Mutating a nanobody against a Eubacteriales nucleotidyltransferase domain

The surface this nanobody covers is mostly helical. One helix presents a mix of oily and polar side chains, and beside it lies a patch where a phenylalanine sits next to an aspartate. The target is a nucleotidyltransferase domain-containing protein from Eubacteriales.

Target sequence: MEKIIEYIKQKYNPLSIILYGSYANGTNNLNSDFDALVISYDHEQFHDTSFVNDIQLDVFVYPASYFDGEFDCNNFIQIFDGKIIVDNEERGKTLQMKVLSYLQNRPQKQKQKWMQMSIGASRCLHE

Starting nanobody: QVQLVESGGGLVQTGDSLRLSCAASGRTFGTRVMGWFRQAPGKERELVAAIMLSDDDTYYADFAKGRFTISRDNAKNMLYLRMSSLKPEDTAVYYCAALTVRTGGGSPNVIFYWGQGTQVTVSS

Folding the sequences together gives this model.
Amino acid sequence: MEKIIEYIKQKYNPLSIILYGSYANGTNNLNSDFDALVISYDHEQFHDTSFVNDIQLDVFVYPASYFDGEFDCNNFIQIFDGKIIVDNEERGKTLQMKVLSYLQNRPQKQKQKWMQMSIGASRCLHE
Amino acid sequence: QVQLVESGGGLVQTGDSLRLSCAASGRTFGTRVMGWFRQAPGKERELVAAIMLSDDDTYYADFAKGRFTISRDNAKNMLYLRMSSLKPEDTAVYYCAALTVRTGGGSPNVIFYWGQGTQVTVSS
């Protein structure tokens, strides 16, 4: 894992690295992907599926500016219990809290939300 | 299924401190996050603080930073919220929550369990 984190640090200039999936909860095996969300100071959105240190990456990279505007929280629900490895400026914690707030309001508990109008922009677009 | 019972709410004055407690029981396996939410009259329920059960990492809403502390006692299955420097704006019903993952499927199927809430009223 340490070599993969160093690879990410060198390639993506991360503000935040949030692990999720089997590597975050310690249930990984030899066939497990390395799942992470990377918030970068300046790297364009990218999906890194490279093979690093004999491990398949499944790493999603976003520029920090992506999260300064409106975005779809549904694309990030996987980080709700994620493990934060790097977190400059609390950008990872901020995103994780938005996801937690989004999950409490998901349509399953409050009937159909597919017609829900845009709720104020204090959080995510699809709240 | 998880059962949550809050206690420790009440009427206090501006500047006071208060500690909320949440006793968790039942099937707690699969719980990944515990937290406190609050709802004032006429407002949406909002996240106050959360704690990740895997590593005890903590998260706070901006209004709570520096004033509130979330913690837990795993041996007693207790979650706490210590609130200090209370303001009238903190008046709300405070809810304990547990976020569990249902097994199966690729995407996480997250289920919220809620307590009944405890009223906190802060007078000027």

Every structure and outcome here comes from comparing computed models of the interface, and none is measured. Residues are numbered sequentially along each chain, without an antibody numbering scheme.

At the start, the nanobody gathers Arg32 and Val33 from CDR1, and Leu99, Val101 and Val110 from CDR3, around target Phe80. CDR2 and several framework residues lie along the helix that carries target Lys93, Met97, Leu100 and Gln104. Each variant is made from the running best and compared with it, beginning with this design.

What does R32K, a swap of one positive side chain for another in CDR1, do?

Result: Predicted binding is reduced. Arg32 rests against target Phe80 and Asp81 and forms a salt bridge with the aspartate. Lysine keeps the charge but lacks arginine's flat guanidinium group, which may fit this pair better in the starting design. The variant has no reliable pose, so the lysine's contacts are unknown, and it is set aside.

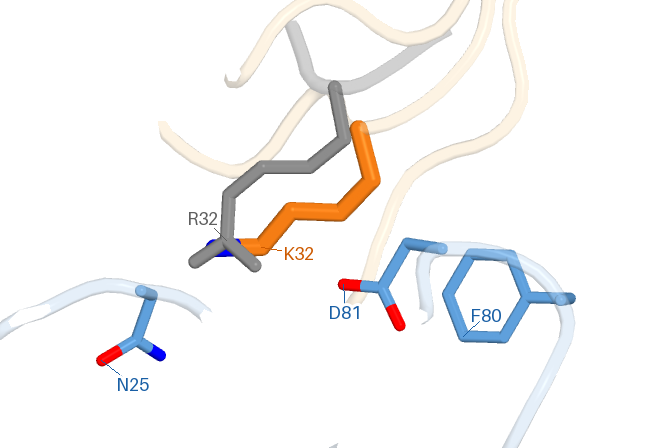
R32K near target Asn25, Phe80 and Asp81, with the old side chain in gray, the new one in orange and target residues in blue. Throughout, dashed lines are the polar contacts of just the one model drawn; some don't hold up in repeat predictions, and the text doesn't count them.

How do two conservative CDR3 mutations, V110I and F112L, fare together?

Result: The modelled interface deteriorates sharply. Val110 touches target Phe80, while Phe112 lies against target Leu103 and Gln104. Both replacements stay hydrophobic, but one adds bulk and the other removes a ring. The model cannot place this variant with confidence, and the two effects cannot be separated.

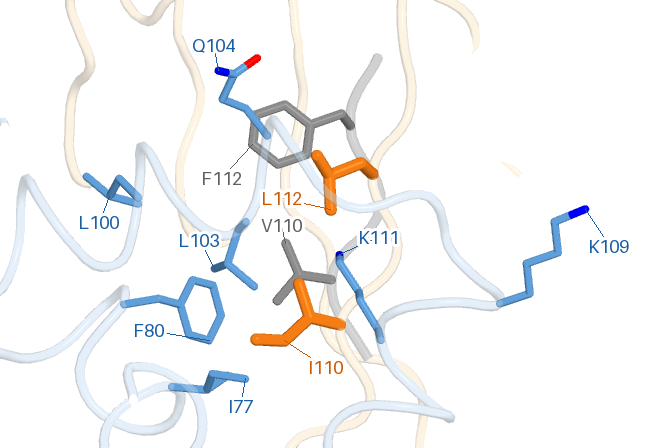
F112L and V110I among target residues including Ile77, Phe80, Leu103 and Gln104.

What about D55A in CDR2 with F112M in CDR3?

Result: Predicted affinity is much lower. Asp55 only grazes target Lys83, and alanine removes its negative charge. Methionine puts a flexible chain in place of the ring that meets target Leu103 and Gln104. Either loss could matter, and there is no trustworthy pose to show which.

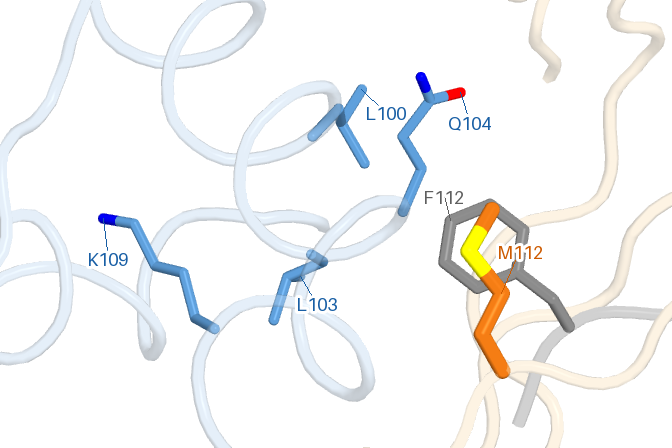
F112M beside target Leu100, Leu103, Gln104 and Lys109.

What happens when R32P puts a proline into CDR1?

Result: This mutation is expected to reduce affinity greatly. Proline cannot reproduce the arginine's salt bridge to target Asp81, and its ring restricts the backbone. That might also disturb the nanobody's neighbouring Val33, which touches target Phe80, Asp81 and Leu100, though the new complex is too uncertain to confirm it.

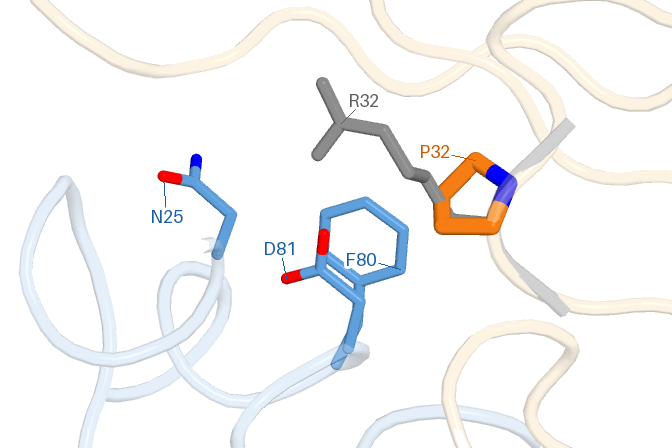
R32P with target Asn25, Phe80 and Asp81.

How does the design respond to F29S, M52N, D55N and F112I, spread over all three CDRs?

Result: Predicted binding is strongly reduced. Phe29 has no steady contact with the target, and Asp55 just brushes target Lys83. The other two are more involved, with Met52 against target Asp81 and Gln96 and Phe112 against target Leu103 and Gln104. The variant gives up two aromatic rings and a methionine, but with no dependable pose, no single mutation can be blamed.

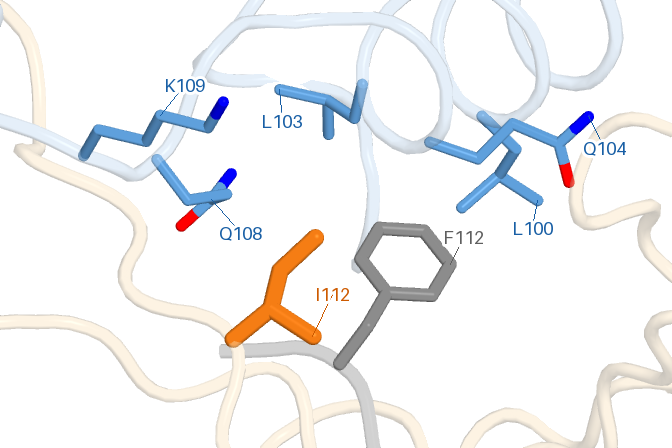
F112I near target Leu100, Leu103, Gln104, Gln108 and Lys109.

What is the effect of T58R in CDR2?

Result: The modelled interface deteriorates. Thr58 uses its backbone to hydrogen-bond with target Lys93, whereas Arg58 hardly reaches that lysine. A long, positive side chain near another positive residue may nudge the backbone out of position. Even a bond made by the backbone can depend on which side chain is attached.

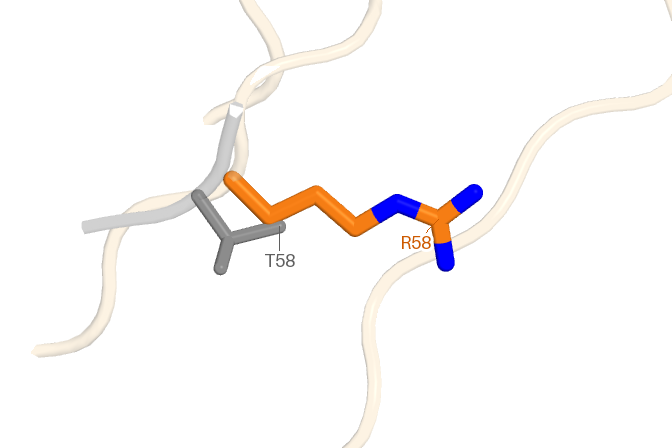
T58R, with no target residue close enough to be drawn.

What follows from pairing R32A in CDR1 with L99T in CDR3?

Result: Predicted affinity is far lower. Arg32 and Leu99 both lean on target Phe80, and the arginine also pairs with target Asp81. Alanine removes the reach and the charge, and threonine is shorter and more polar than leucine. The pair plausibly leaves the target's ring less covered, although no clear binding arrangement emerges.

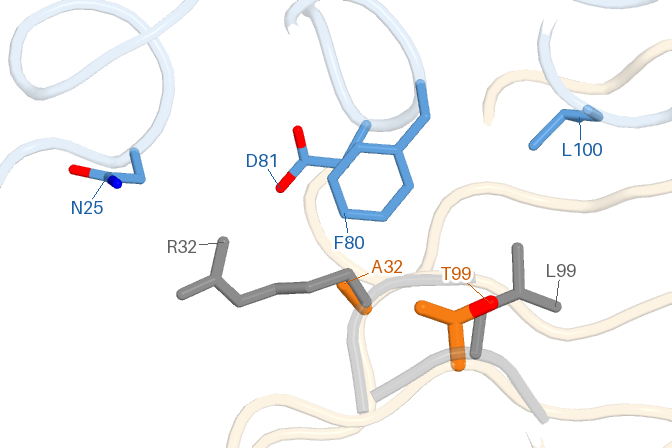
R32A and L99T laid onto the earlier design's pose, near target Asn25, Phe80, Asp81 and Leu100.

What do D55G in CDR2 and L99R in CDR3 do together?

Result: The pair is expected to reduce affinity substantially. Arginine brings a charge to the spot where Leu99 meets target Phe80, and burying a charge is usually costly. Glycine removes the side chain that skims target Lys83 and may loosen CDR2. Both explanations are inferences, since the variant's placement is uncertain.

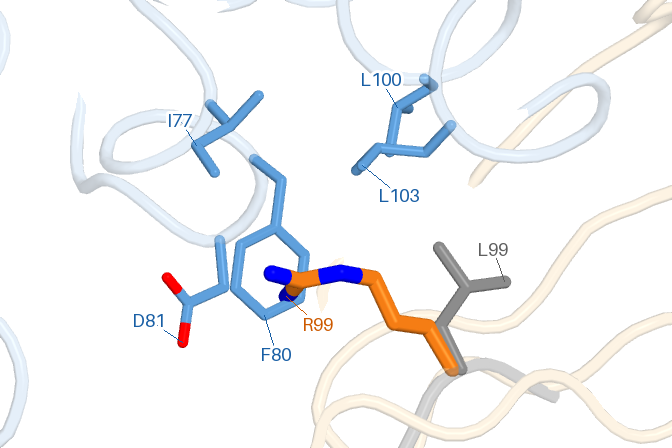
L99R laid onto the earlier design's pose, among target Ile77, Phe80, Asp81, Leu100 and Leu103.

How does R32N in CDR1 fare alongside F112Y in CDR3?

Result: The modelled interface deteriorates markedly. Asparagine is neutral and cannot replace the salt bridge from Arg32 to target Asp81. Tyrosine keeps the ring that lies on target Leu103 and Gln104 but adds a hydroxyl that needs room and a partner. The model settles on no convincing pose, so the share of each is unknown.

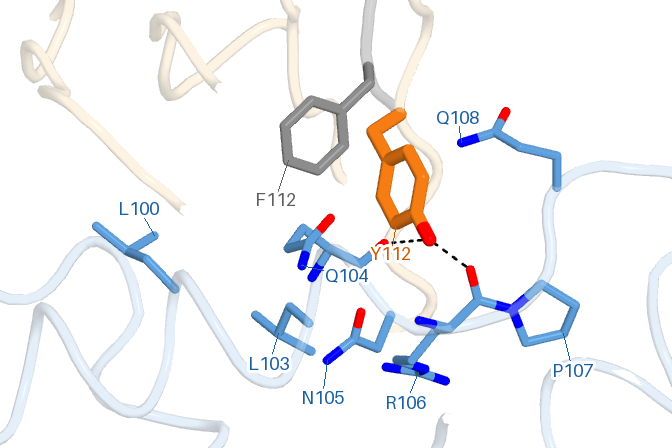
F112Y beside target Leu100 and the stretch from Leu103 to Gln108.

What if A50D in CDR2 is combined with L99A in CDR3?

Result: Predicted binding is greatly reduced. Ala50 lies just within reach of target Leu100, an unwelcoming neighbour for a charged aspartate. Alanine at position 99 removes most of the side chain that meets target Phe80. Both could weaken hydrophobic packing, but the new contacts cannot be read reliably.

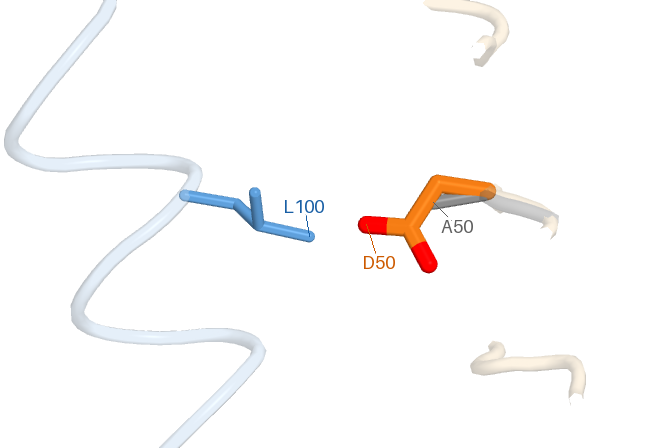
A50D laid onto the earlier design's pose, next to target Leu100.

What does M52T do on its own in CDR2?

Result: Predicted affinity is much lower. Met52 lies against target Asp81 and Gln96. Threonine is short and branches close to the backbone, so it may lose that packing without supplying another interaction. No firm pose is available to check this.

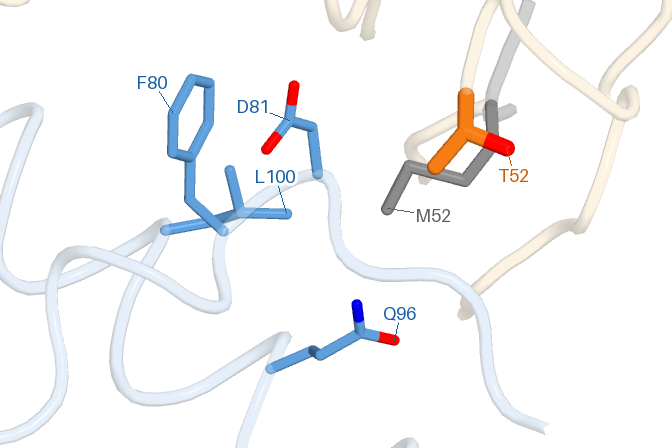
M52T with target Phe80, Asp81, Gln96 and Leu100.

What comes of exchanging two charged residues for hydrophobic ones, with R32F in CDR1 and D57L in CDR2?

Result: The modelled interface deteriorates severely. Arg32 forms a salt bridge with target Asp81, and Asp57 forms one with target Lys93. Neither replacement can make such a pair, and the complex is too poorly defined to reveal any compensating packing. The starting design remains the running best.

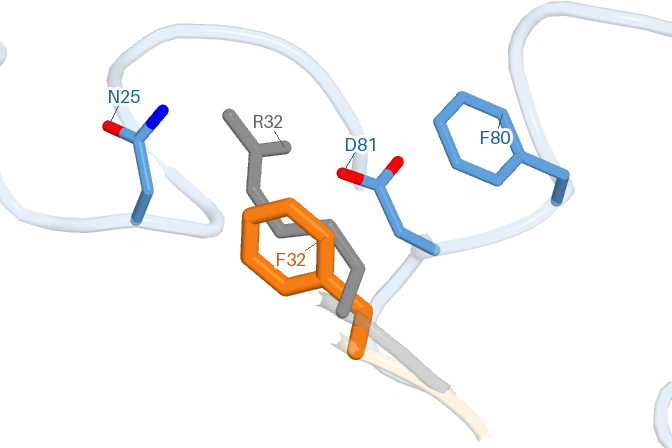
R32F near target Asn25, Phe80 and Asp81.

How does F112N, a small polar residue in place of a CDR3 ring, change things?

Result: Predicted binding is improved, and the variant becomes the running best. Phe112 simply rests on target Leu103 and Gln104. Asn112 hydrogen-bonds to the backbone of target Leu103, Gln104 and Arg106, bonds to target Gln108 through both its side chain and its backbone, and sits against both glutamines.

The target helix ends here, and helix ends expose backbone groups that lack partners. A small amide can satisfy them as phenylalanine cannot, which probably explains the gain. Elsewhere, nanobody Ala97 now touches target Gln104, and Leu99 reaches target Leu100 and Leu103. In exchange, framework Arg45 loses its hydrogen bonds to target Gln104, and Val33 loses contact with target Asp81.

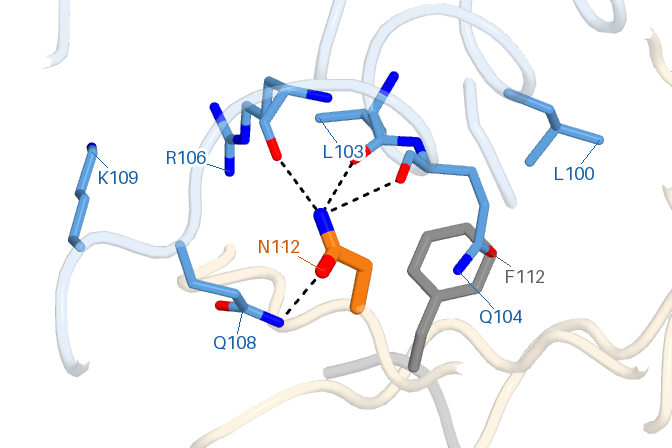
F112N among target Leu100, Leu103, Gln104, Arg106, Gln108 and Lys109.

With Asn112 in place, what do Y59N in CDR2 and T103R in CDR3 do?

Result: The pair is expected to enhance affinity, and both mutations are carried forward. In the running best, Tyr59 lies against target Lys93 and Met97. Asn59 keeps those contacts and adds hydrogen bonds to target Gln96 and the backbone of target Lys93. Nanobody position 103 makes no steady contact as either threonine or arginine, so the visible change is at 59, but neither mutation is tested alone.

The surrounding fit also shifts. Nanobody Val33 regains target Asp81, and framework Leu47 picks up target Leu100 and Ser101. Meanwhile Ala97 parts from target Gln104, and Leu99 from target Leu100 and Gln104.

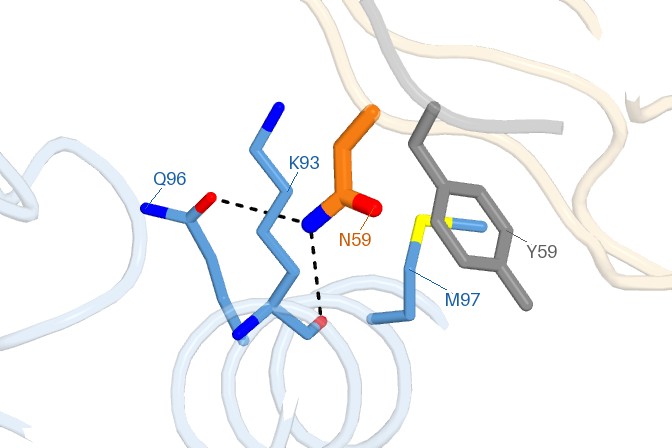
Y59N beside target Lys93, Gln96 and Met97.

What happens when R32K in CDR1, M52N in CDR2, and P108L and V110I in CDR3 are added together?

Result: The modelled interface improves, and all four join the running best. Lys32 still lies on target Phe80 and Asp81, though without the arginine's salt bridge. Asn52 trades methionine's packing on target Asp81 and Gln96 for a hydrogen bond to that aspartate's backbone. Pro108 grazes target Ile77 and Gln78, and Leu108 touches target Gln78 and Phe80 just as lightly. Ile110 keeps valine's contacts with target Phe80 and Leu103 and its backbone hydrogen bond to target Arg106.

Elsewhere, nanobody Phe37 meets target Ser101, while Ala97 returns to target Gln104 and the backbone of Ala98 bonds to it. The salt bridge from Asp57 to target Lys93 is lost, along with hydrogen bonds from Asn59 to target Gln96 and from Asn112 to the side chain of target Gln104.

These exchanges single out no one mutation. R32K lowers predicted affinity on its own in the starting design, and M52N and V110I each appear in a variant that fares far worse. Their effects may depend on the surrounding sequence, or their companions here may outweigh a cost.

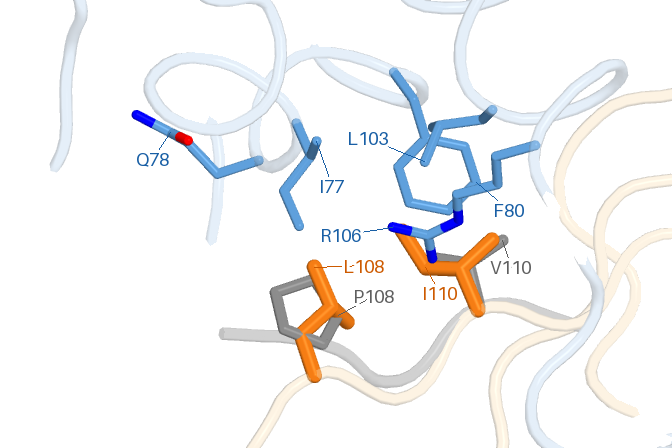
V110I and P108L near target Ile77, Gln78, Phe80, Leu103 and Arg106.

This variant is the best overall. It carries R32K, M52N, Y59N, T103R, P108L, V110I and F112N, its interface is modelled with confidence, and its predicted affinity is far higher than that of the start.

Final nanobody: QVQLVESGGGLVQTGDSLRLSCAASGRTFGTKVMGWFRQAPGKERELVAAINLSDDDTNYADFAKGRFTISRDNAKNMLYLRMSSLKPEDTAVYYCAALTVRRGGGSLNIINYWGQGTQVTVSS

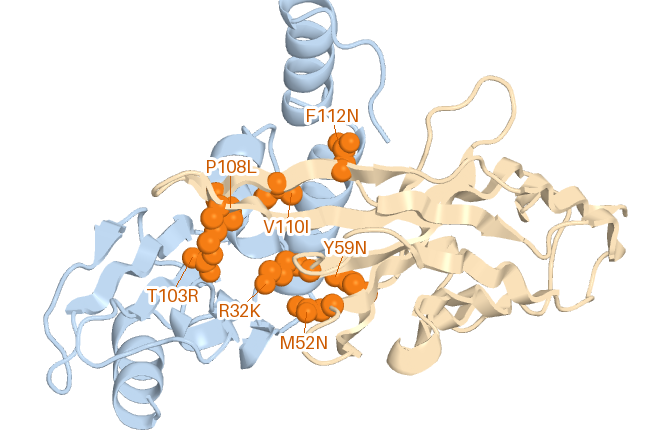
The whole final complex, with the target in pale blue, the nanobody in pale orange and side chains that differ from the start as orange spheres.

Against this target, the predictions favor a hydrophobic cradle for target Phe80, built from nanobody Val33, Leu99, Val101 and a valine or isoleucine at 110. A long, positive side chain at nanobody position 32 spans target Phe80 and Asp81. Framework Phe37, Leu47 and Trp114 supply large nonpolar side chains along the target helix from Met97 to Gln104.

Around that core, the predictions favor small amides that reach the target's backbone. The clearest case is nanobody Asn112 at the end of the helix, the only gain traced to a single mutation. Asn52 and Asn59 follow the same pattern, though each arrives with other changes. At the rim, nanobody Ser54 and Asp55 engage target Lys83, the Thr58 backbone bonds to target Lys93, and Lys65 pairs with target Glu90.

The predictions disfavor proline at nanobody position 32, threonine at 52 and arginine at 58, each tested alone, and lysine at 32 appears in a gain only alongside other mutations. With less certainty, because these come in combinations, they also argue against other uncharged residues at 32, a smaller or charged residue at 99, aspartate at 50, and exchanging Phe112 for another hydrophobic or aromatic side chain.